# A nanobody against a putative pterin-4-alpha-carbinolamine dehydratase

The target is a putative pterin-4-alpha-carbinolamine dehydratase from Glutamicibacter, possibly a single domain of it. Its site consists of a helix and the adjoining loop and strand.

Target sequence: MTSTGPLPRIESGQVPADLPDWMRDDRGLRAAYRFDSSSTALQFIVQVGLRAEQDNRHPHLDWRITTVELRLAPNQPERLSAPEMQLARHISIEASKLDAQVITGNQ

Starting nanobody: EVQLVESGGGLVQPGRSLTLSCAASGFISSFDPMGWYRQAPGKQRELVAAILDKFTAYADSVKGRFTISRDNAKNSIYLQMNSLRPEDTALYYCAKPKDAGAVFFRRSDWAYWGQGTQVTVSS

The two are predicted to dock like this:
């Protein structure tokens, strides 16, 4: 039986093909990074904060010394939108410029 | 209570430079994030530069042309604007959050705003 049920949902744990740093769950996109120092982590936060303010799309951010975890809530229920994916891409670029280690799984 | 007063705006030709100043009446420290916003006619206010401690960030439209800086001895921040373009025409505001822990630069975190200084770039 082909699916005739509800509209497809993005499954928990799915990662968009061009966003390898990010995990998809029922609250949106999530990524975590470790930096060489708390000073470098703060530089990352400042860059992300400015971009988030310009895009009027603000990730939830949890900063613990040298690590930063981010969550981007979907604009529509349970769906990623192009603007959310673009912000996630920008965040990954900034992390890469600062030589962040991408944290995968439960560390 | 903090009051912020911007100055240094004016009418300039394209390609020229201006330095904006923002003087605070109360103490500001390097751990107080500060920002410059601008609002062009018919547009929403946008953050163009931010500073926290030694760290700065800039909107793509001004990166390489504008420099934000802080002088704690003068209780002031500055925006050096080089290579000005007509699209930089706007009312420029400086802003400060209420709490020093507001590092993410959310619009709702900015509690103190100046009255603004006008920058007009035209031939």

Numbering is sequential along each chain and follows no antibody scheme. On the target, the site runs along the helix from S39 to Q54 and takes in H58 and P59 in the loop and L61 and W63 in the strand. All structures and binding outcomes here are computed rather than measured.

## 1. L52I

L52I is predicted to improve binding and becomes the current lead. Both side chains at this CDR2 position rest against target V46. Isoleucine's earlier branching may fit the helix better, but the unchanged contact does not explain the gain.

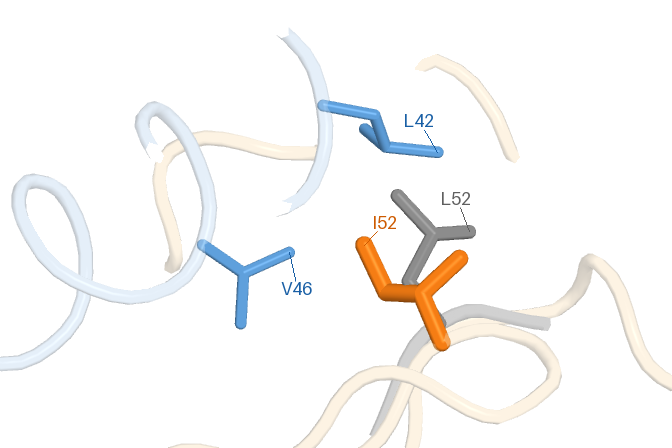
L52I beside target L42 and V46, with the old side chain gray, the new one orange and target residues blue. Each close-up shows one of several predicted models, with close polar atoms joined by dashes; the text goes by what most predictions agree on, which may be fewer bonds.

## 2. T56I/Y58I

With T56I/Y58I in place, predicted binding is far weaker than for the current lead, and no reliable bound arrangement emerges. In the lead's CDR2, T56 has a backbone hydrogen bond with target Q47, while Y58 only grazes target L50. The isoleucines may disturb the loop, though either could be responsible.

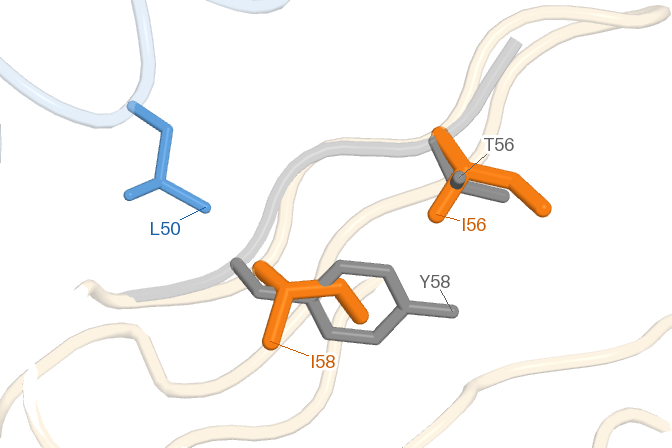
T56I/Y58I overlaid on the earlier pose, near target L50.

## 3. A57W/R106N

Owing to A57W/R106N, the modelled complex weakens greatly and its geometry becomes uncertain. In the lead, A57 nestles among target V46, Q47 and L50, and R106 in CDR3 lies against target H58. Tryptophan probably crowds the helix, but losing the arginine may also matter.

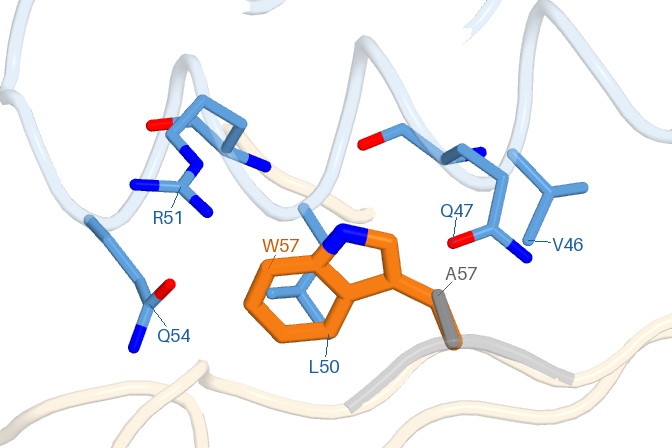
A57W overlaid on the earlier pose, near target V46, Q47 and L50.

## 4. P97A/V103F

Against the target, P97A/V103F makes for a better predicted binder, and both CDR3 mutations are kept. Position 97 has no stable target contact before or after. V103 touches target I45, whereas F103 also reaches W63. Hydrogen bonds rearrange elsewhere, including a new one from framework E46 to target Q54. Wider hydrophobic coverage is a plausible cause, although P97A could help by reshaping the loop.

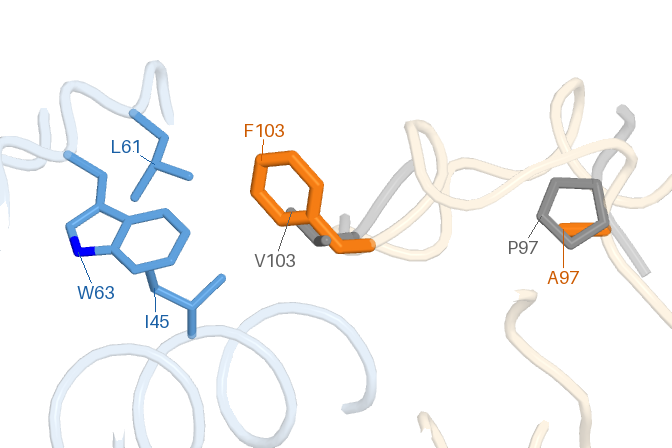
P97A/V103F with target I45, L61 and W63.

## 5. F104D

Next to the current lead, the F104D variant is expected to bind far worse, and it cannot be placed reliably. F104 in CDR3 spans target I45, V48 and G49 on the helix and H58, P59 and L61 beyond it. Aspartate would bury a charge on this largely nonpolar surface, which is probably costly.

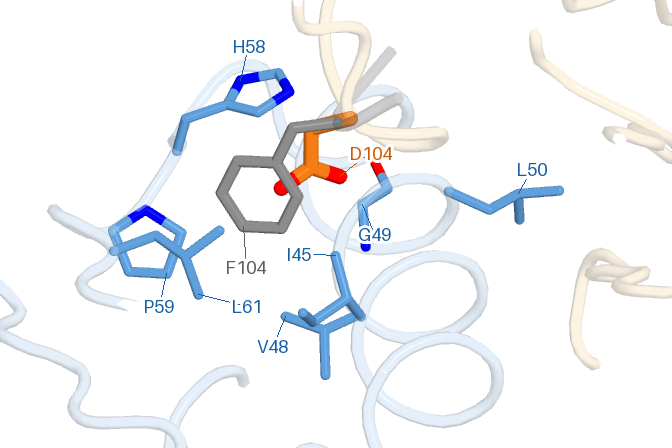
F104D overlaid on the earlier pose, near target V48, G49, H58, P59 and L61.

## 6. F105S

F105S renders the nanobody far less potent in predicted binding, with no dependable docking geometry. In the lead, F105 of CDR3 covers target V46, G49 and L50. Glycine leaves a flat patch on a helix where a ring can lie, and serine is probably too small and polar to cover it.

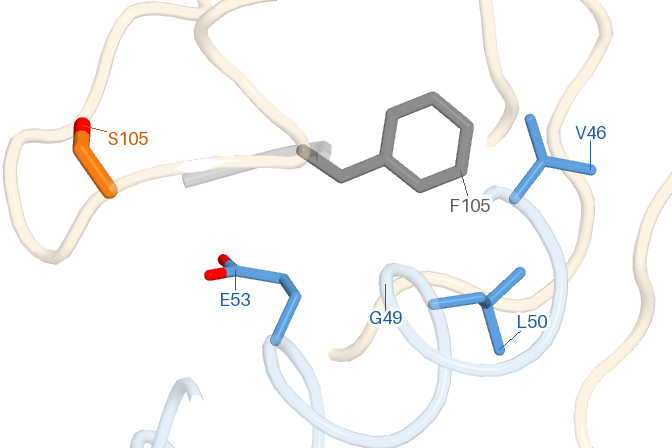
F105S overlaid on the earlier pose, near target V46, G49 and L50.

## 7. F105Y

For F105Y, the prediction is far worse binding, again without a settled placement. Tyrosine keeps the ring that covers target V46, G49 and L50 and adds only a hydroxyl. This suggests that the patch lacks either the room or a hydrogen-bond partner for that group.

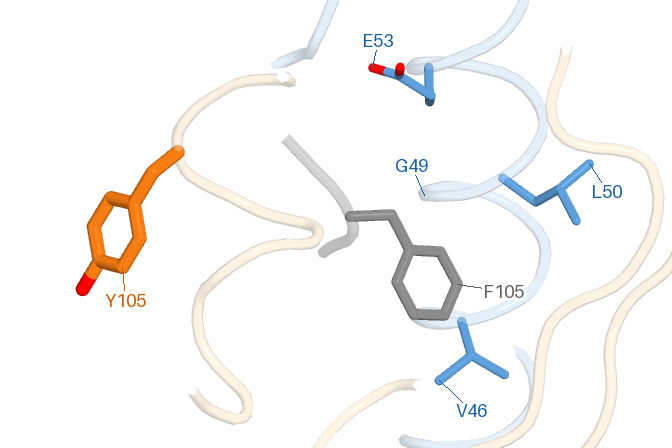
F105Y overlaid on the earlier pose, near target V46, G49, L50 and E53.

## 8. F55E/Y58T

With F55E/Y58T in place, predicted binding is about the same, and the current lead stays. E55 retains the contacts of F55 with target L42 and Q43 but loses S39. The backbone hydrogen bond with target Q47 passes from binder position 58 to T56. Neither CDR2 ring appears essential, at least in this combination.

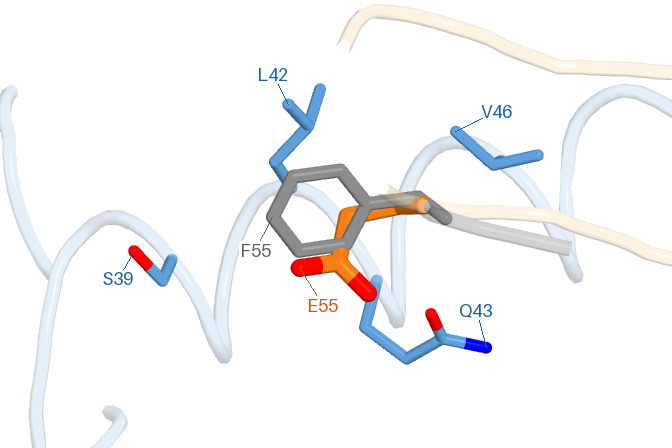
F55E with target S39, L42, Q43 and V46.

## 9. F104M

Owing to F104M, the modelled complex strengthens, and this variant becomes the current lead. Methionine gives up target I45 and V48 but keeps G49, H58, P59 and L61, along with a backbone hydrogen bond to H58. Framework A59 also meets target Q54. A flexible nonpolar chain may settle between helix and loop more easily than a rigid ring.

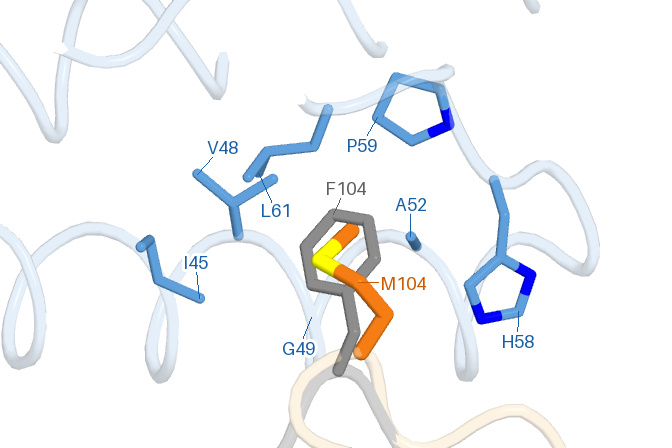
F104M with target I45, V48, G49, H58, P59 and L61.

## 10. F103L/W110M

Against the target, F103L/W110M makes for a better predicted binder, and both mutations are carried forward. L103 sits on target I45 as F103 does, while position 110 in CDR3 has no lasting target contact in either form. Binder F31 and R107 gain packing against target L42 and E53, respectively, though hydrogen bonds to target E53 and H58 are lost. The interface may resettle, but this round cannot credit either mutation alone.

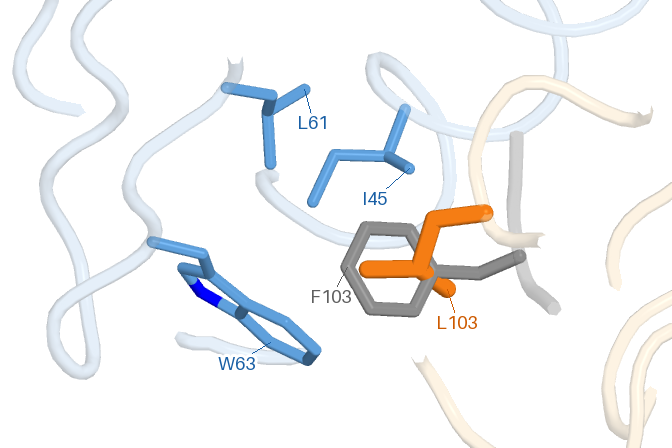
F103L with target I45, L61 and W63.

## 11. I52D

Next to the current lead, the I52D variant is predicted to bind far worse and has no well-defined position on the target. I52 lies against target L42 and V46. These hydrocarbon side chains cannot replace the water around a carboxylate, which likely explains the loss.

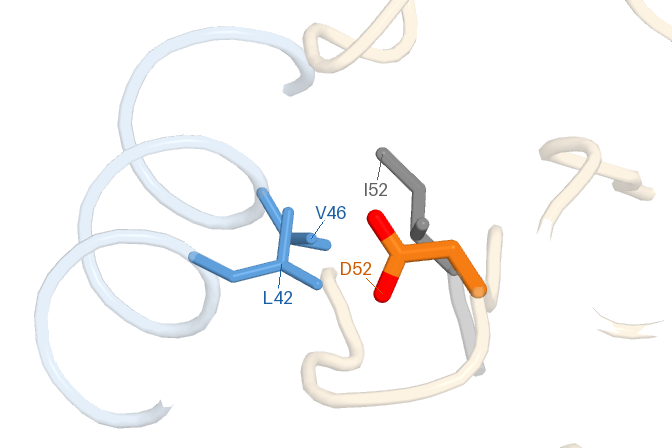
I52D overlaid on the earlier pose, near target L42 and V46.

## 12. L103G

L103G renders the nanobody a weaker predicted binder and is set aside. Glycine loses the contact with target I45. Binder M104 picks up I45 but releases target V48, and binder F31 and I52 both leave target L42. A side chain at 103 thus seems to support packing beyond its own contact.

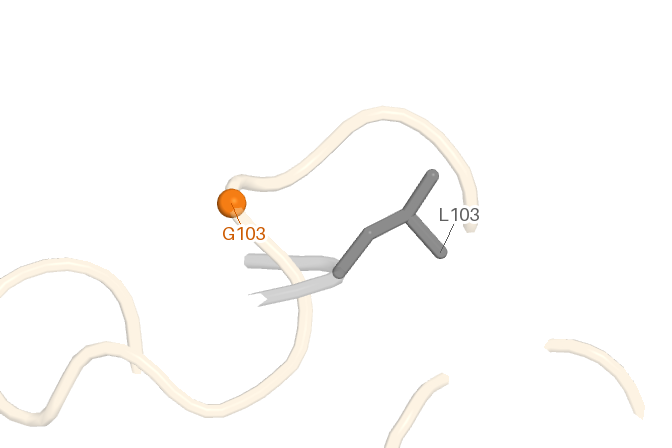
L103G, with the old binder laid onto the new pose.

## 13. L103I/M104L

For L103I/M104L, the computed verdict is no appreciable difference, so the lead is unchanged. I103 touches target W63 as well as I45. L104 keeps target V48, G49, P59 and L61, and trades packing on H58 for a backbone hydrogen bond. The salt bridge from binder D60 to target R51 is lost. Together, these positions appear to tolerate similar aliphatic side chains.

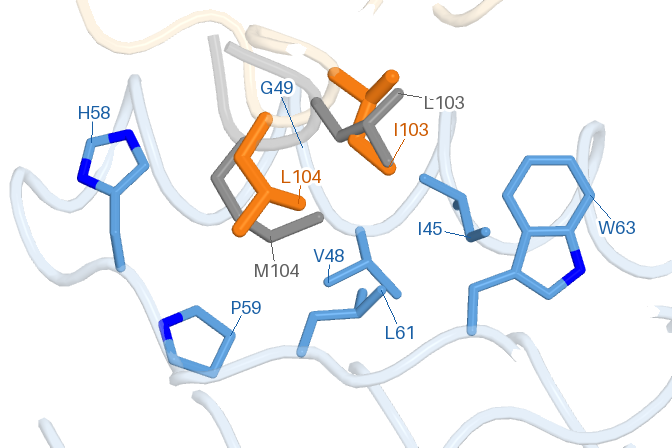
L103I/M104L with target I45, V48, H58, L61 and W63.

## 14. F105H

With F105H in place, expected binding is far weaker than for the current lead, and no convincing complex is modelled. Histidine offers a flat ring to replace the one on target G49, but it is smaller and more polar. Aromatic character alone seems insufficient here.

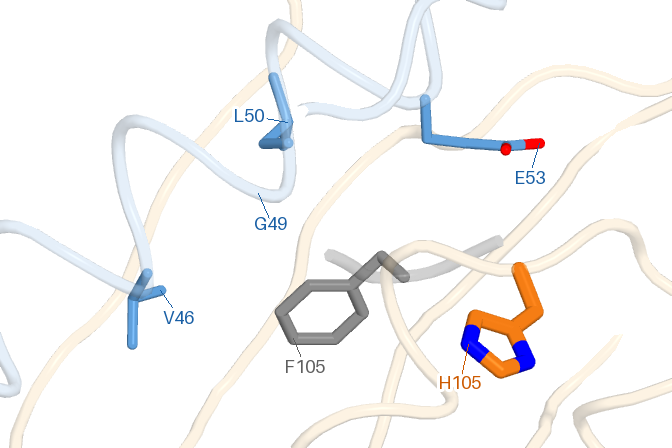
F105H overlaid on the earlier pose, near target V46, G49 and L50.

## 15. A57S/F105K

Owing to A57S/F105K, the predicted complex weakens sharply and loses its defined arrangement. Serine brings a hydroxyl toward target V46, Q47 and L50, while lysine replaces the ring on target G49 with a charged chain. Earlier rounds make F105K the likely cause, but A57S may contribute.

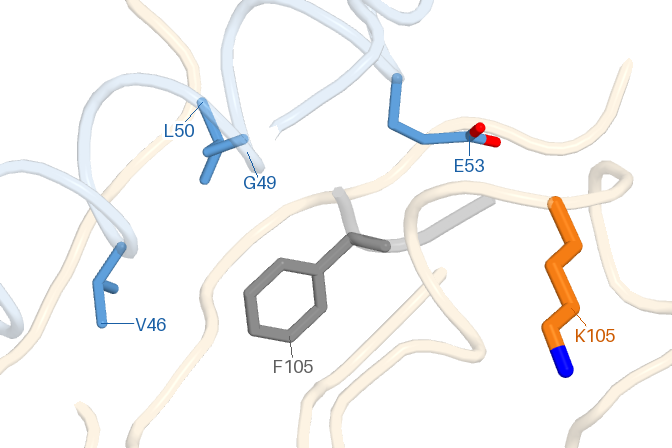
F105K overlaid on the earlier pose, near target G49, L50 and E53.

## 16. A57T/R107F

Against the target, A57T/R107F makes for a far worse predicted binder with no trustworthy placement. Threonine adds a branch where A57 meets target V46, Q47 and L50. Phenylalanine cannot form the salt bridge that R107 in CDR3 makes with target E53. Crowding, lost charge pairing or both could be responsible.

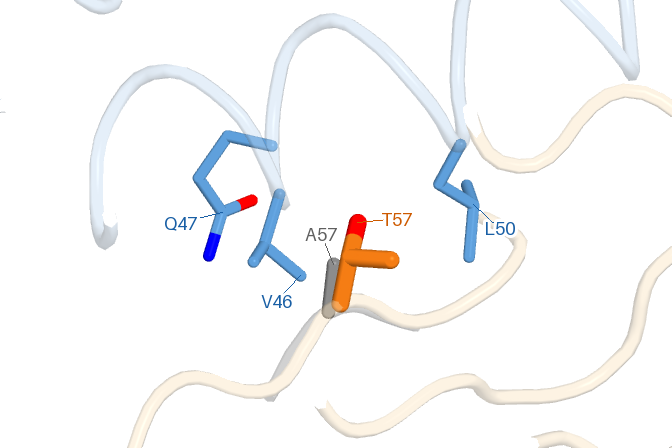
A57T overlaid on the earlier pose, near target V46, Q47 and L50.

## 17. M104F/R107E

Next to the current lead, the M104F/R107E variant is predicted to bind worse and is not kept. Of methionine's contacts, F104 retains only target L61. E107 keeps the backbone hydrogen bond with target E53, but the salt bridge gives way to neighbouring negative charges. Repulsion probably adds to the cost of reversing F104M.

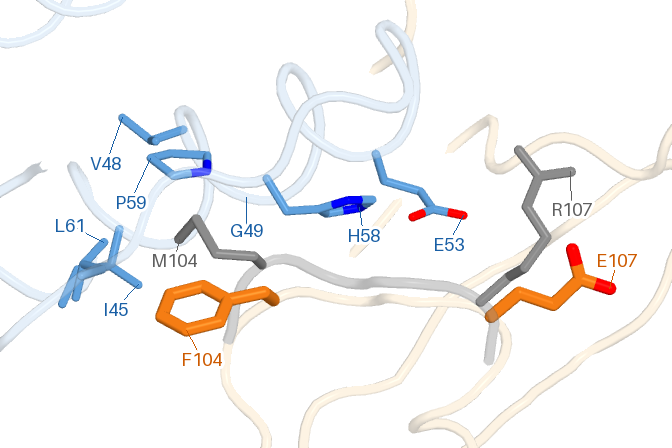
M104F/R107E with target G49, E53, H58, P59 and L61.

## The resulting design and what the target favors

The best design is the lead from round 10, which differs from the start by L52I/P97A/V103L/F104M/W110M. It is predicted to bind far better than the start, with a confidently modelled interface.

Final sequence: EVQLVESGGGLVQPGRSLTLSCAASGFISSFDPMGWYRQAPGKQRELVAAIIDKFTAYADSVKGRFTISRDNAKNSIYLQMNSLRPEDTALYYCAKAKDAGALMFRRSDMAYWGQGTQVTVSS

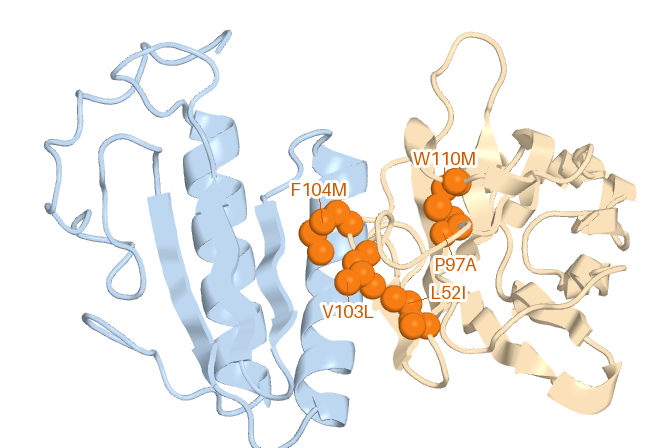
The whole final complex, with the target pale blue, the binder pale orange and side chains that differ from the start as orange spheres.

The predictions favor a nonpolar core built from CDR3 and CDR2. Binder position 105 is the most clearly selective: phenylalanine lies over target G49, and even tyrosine fails to replace it. Position 104 suits a flexible hydrophobic chain between helix and loop, with methionine preferred to phenylalanine. Position 103 needs a hydrophobic side chain on target I45, and position 52 favors isoleucine against target L42 and V46. Alanine is the safest choice at 57, although its replacements are tested only alongside other mutations.

Around this core, the modelled interface pairs binder R107 with target E53 and binder D60 with target R51, while framework L47 rests on target L50 and E53. Binder positions 55 and 58 allow some polar substitution. The predictions argue against aspartate at 52 or 104, glycine at 103, polar groups at 105 and, less certainly, removing the positive charge at 107.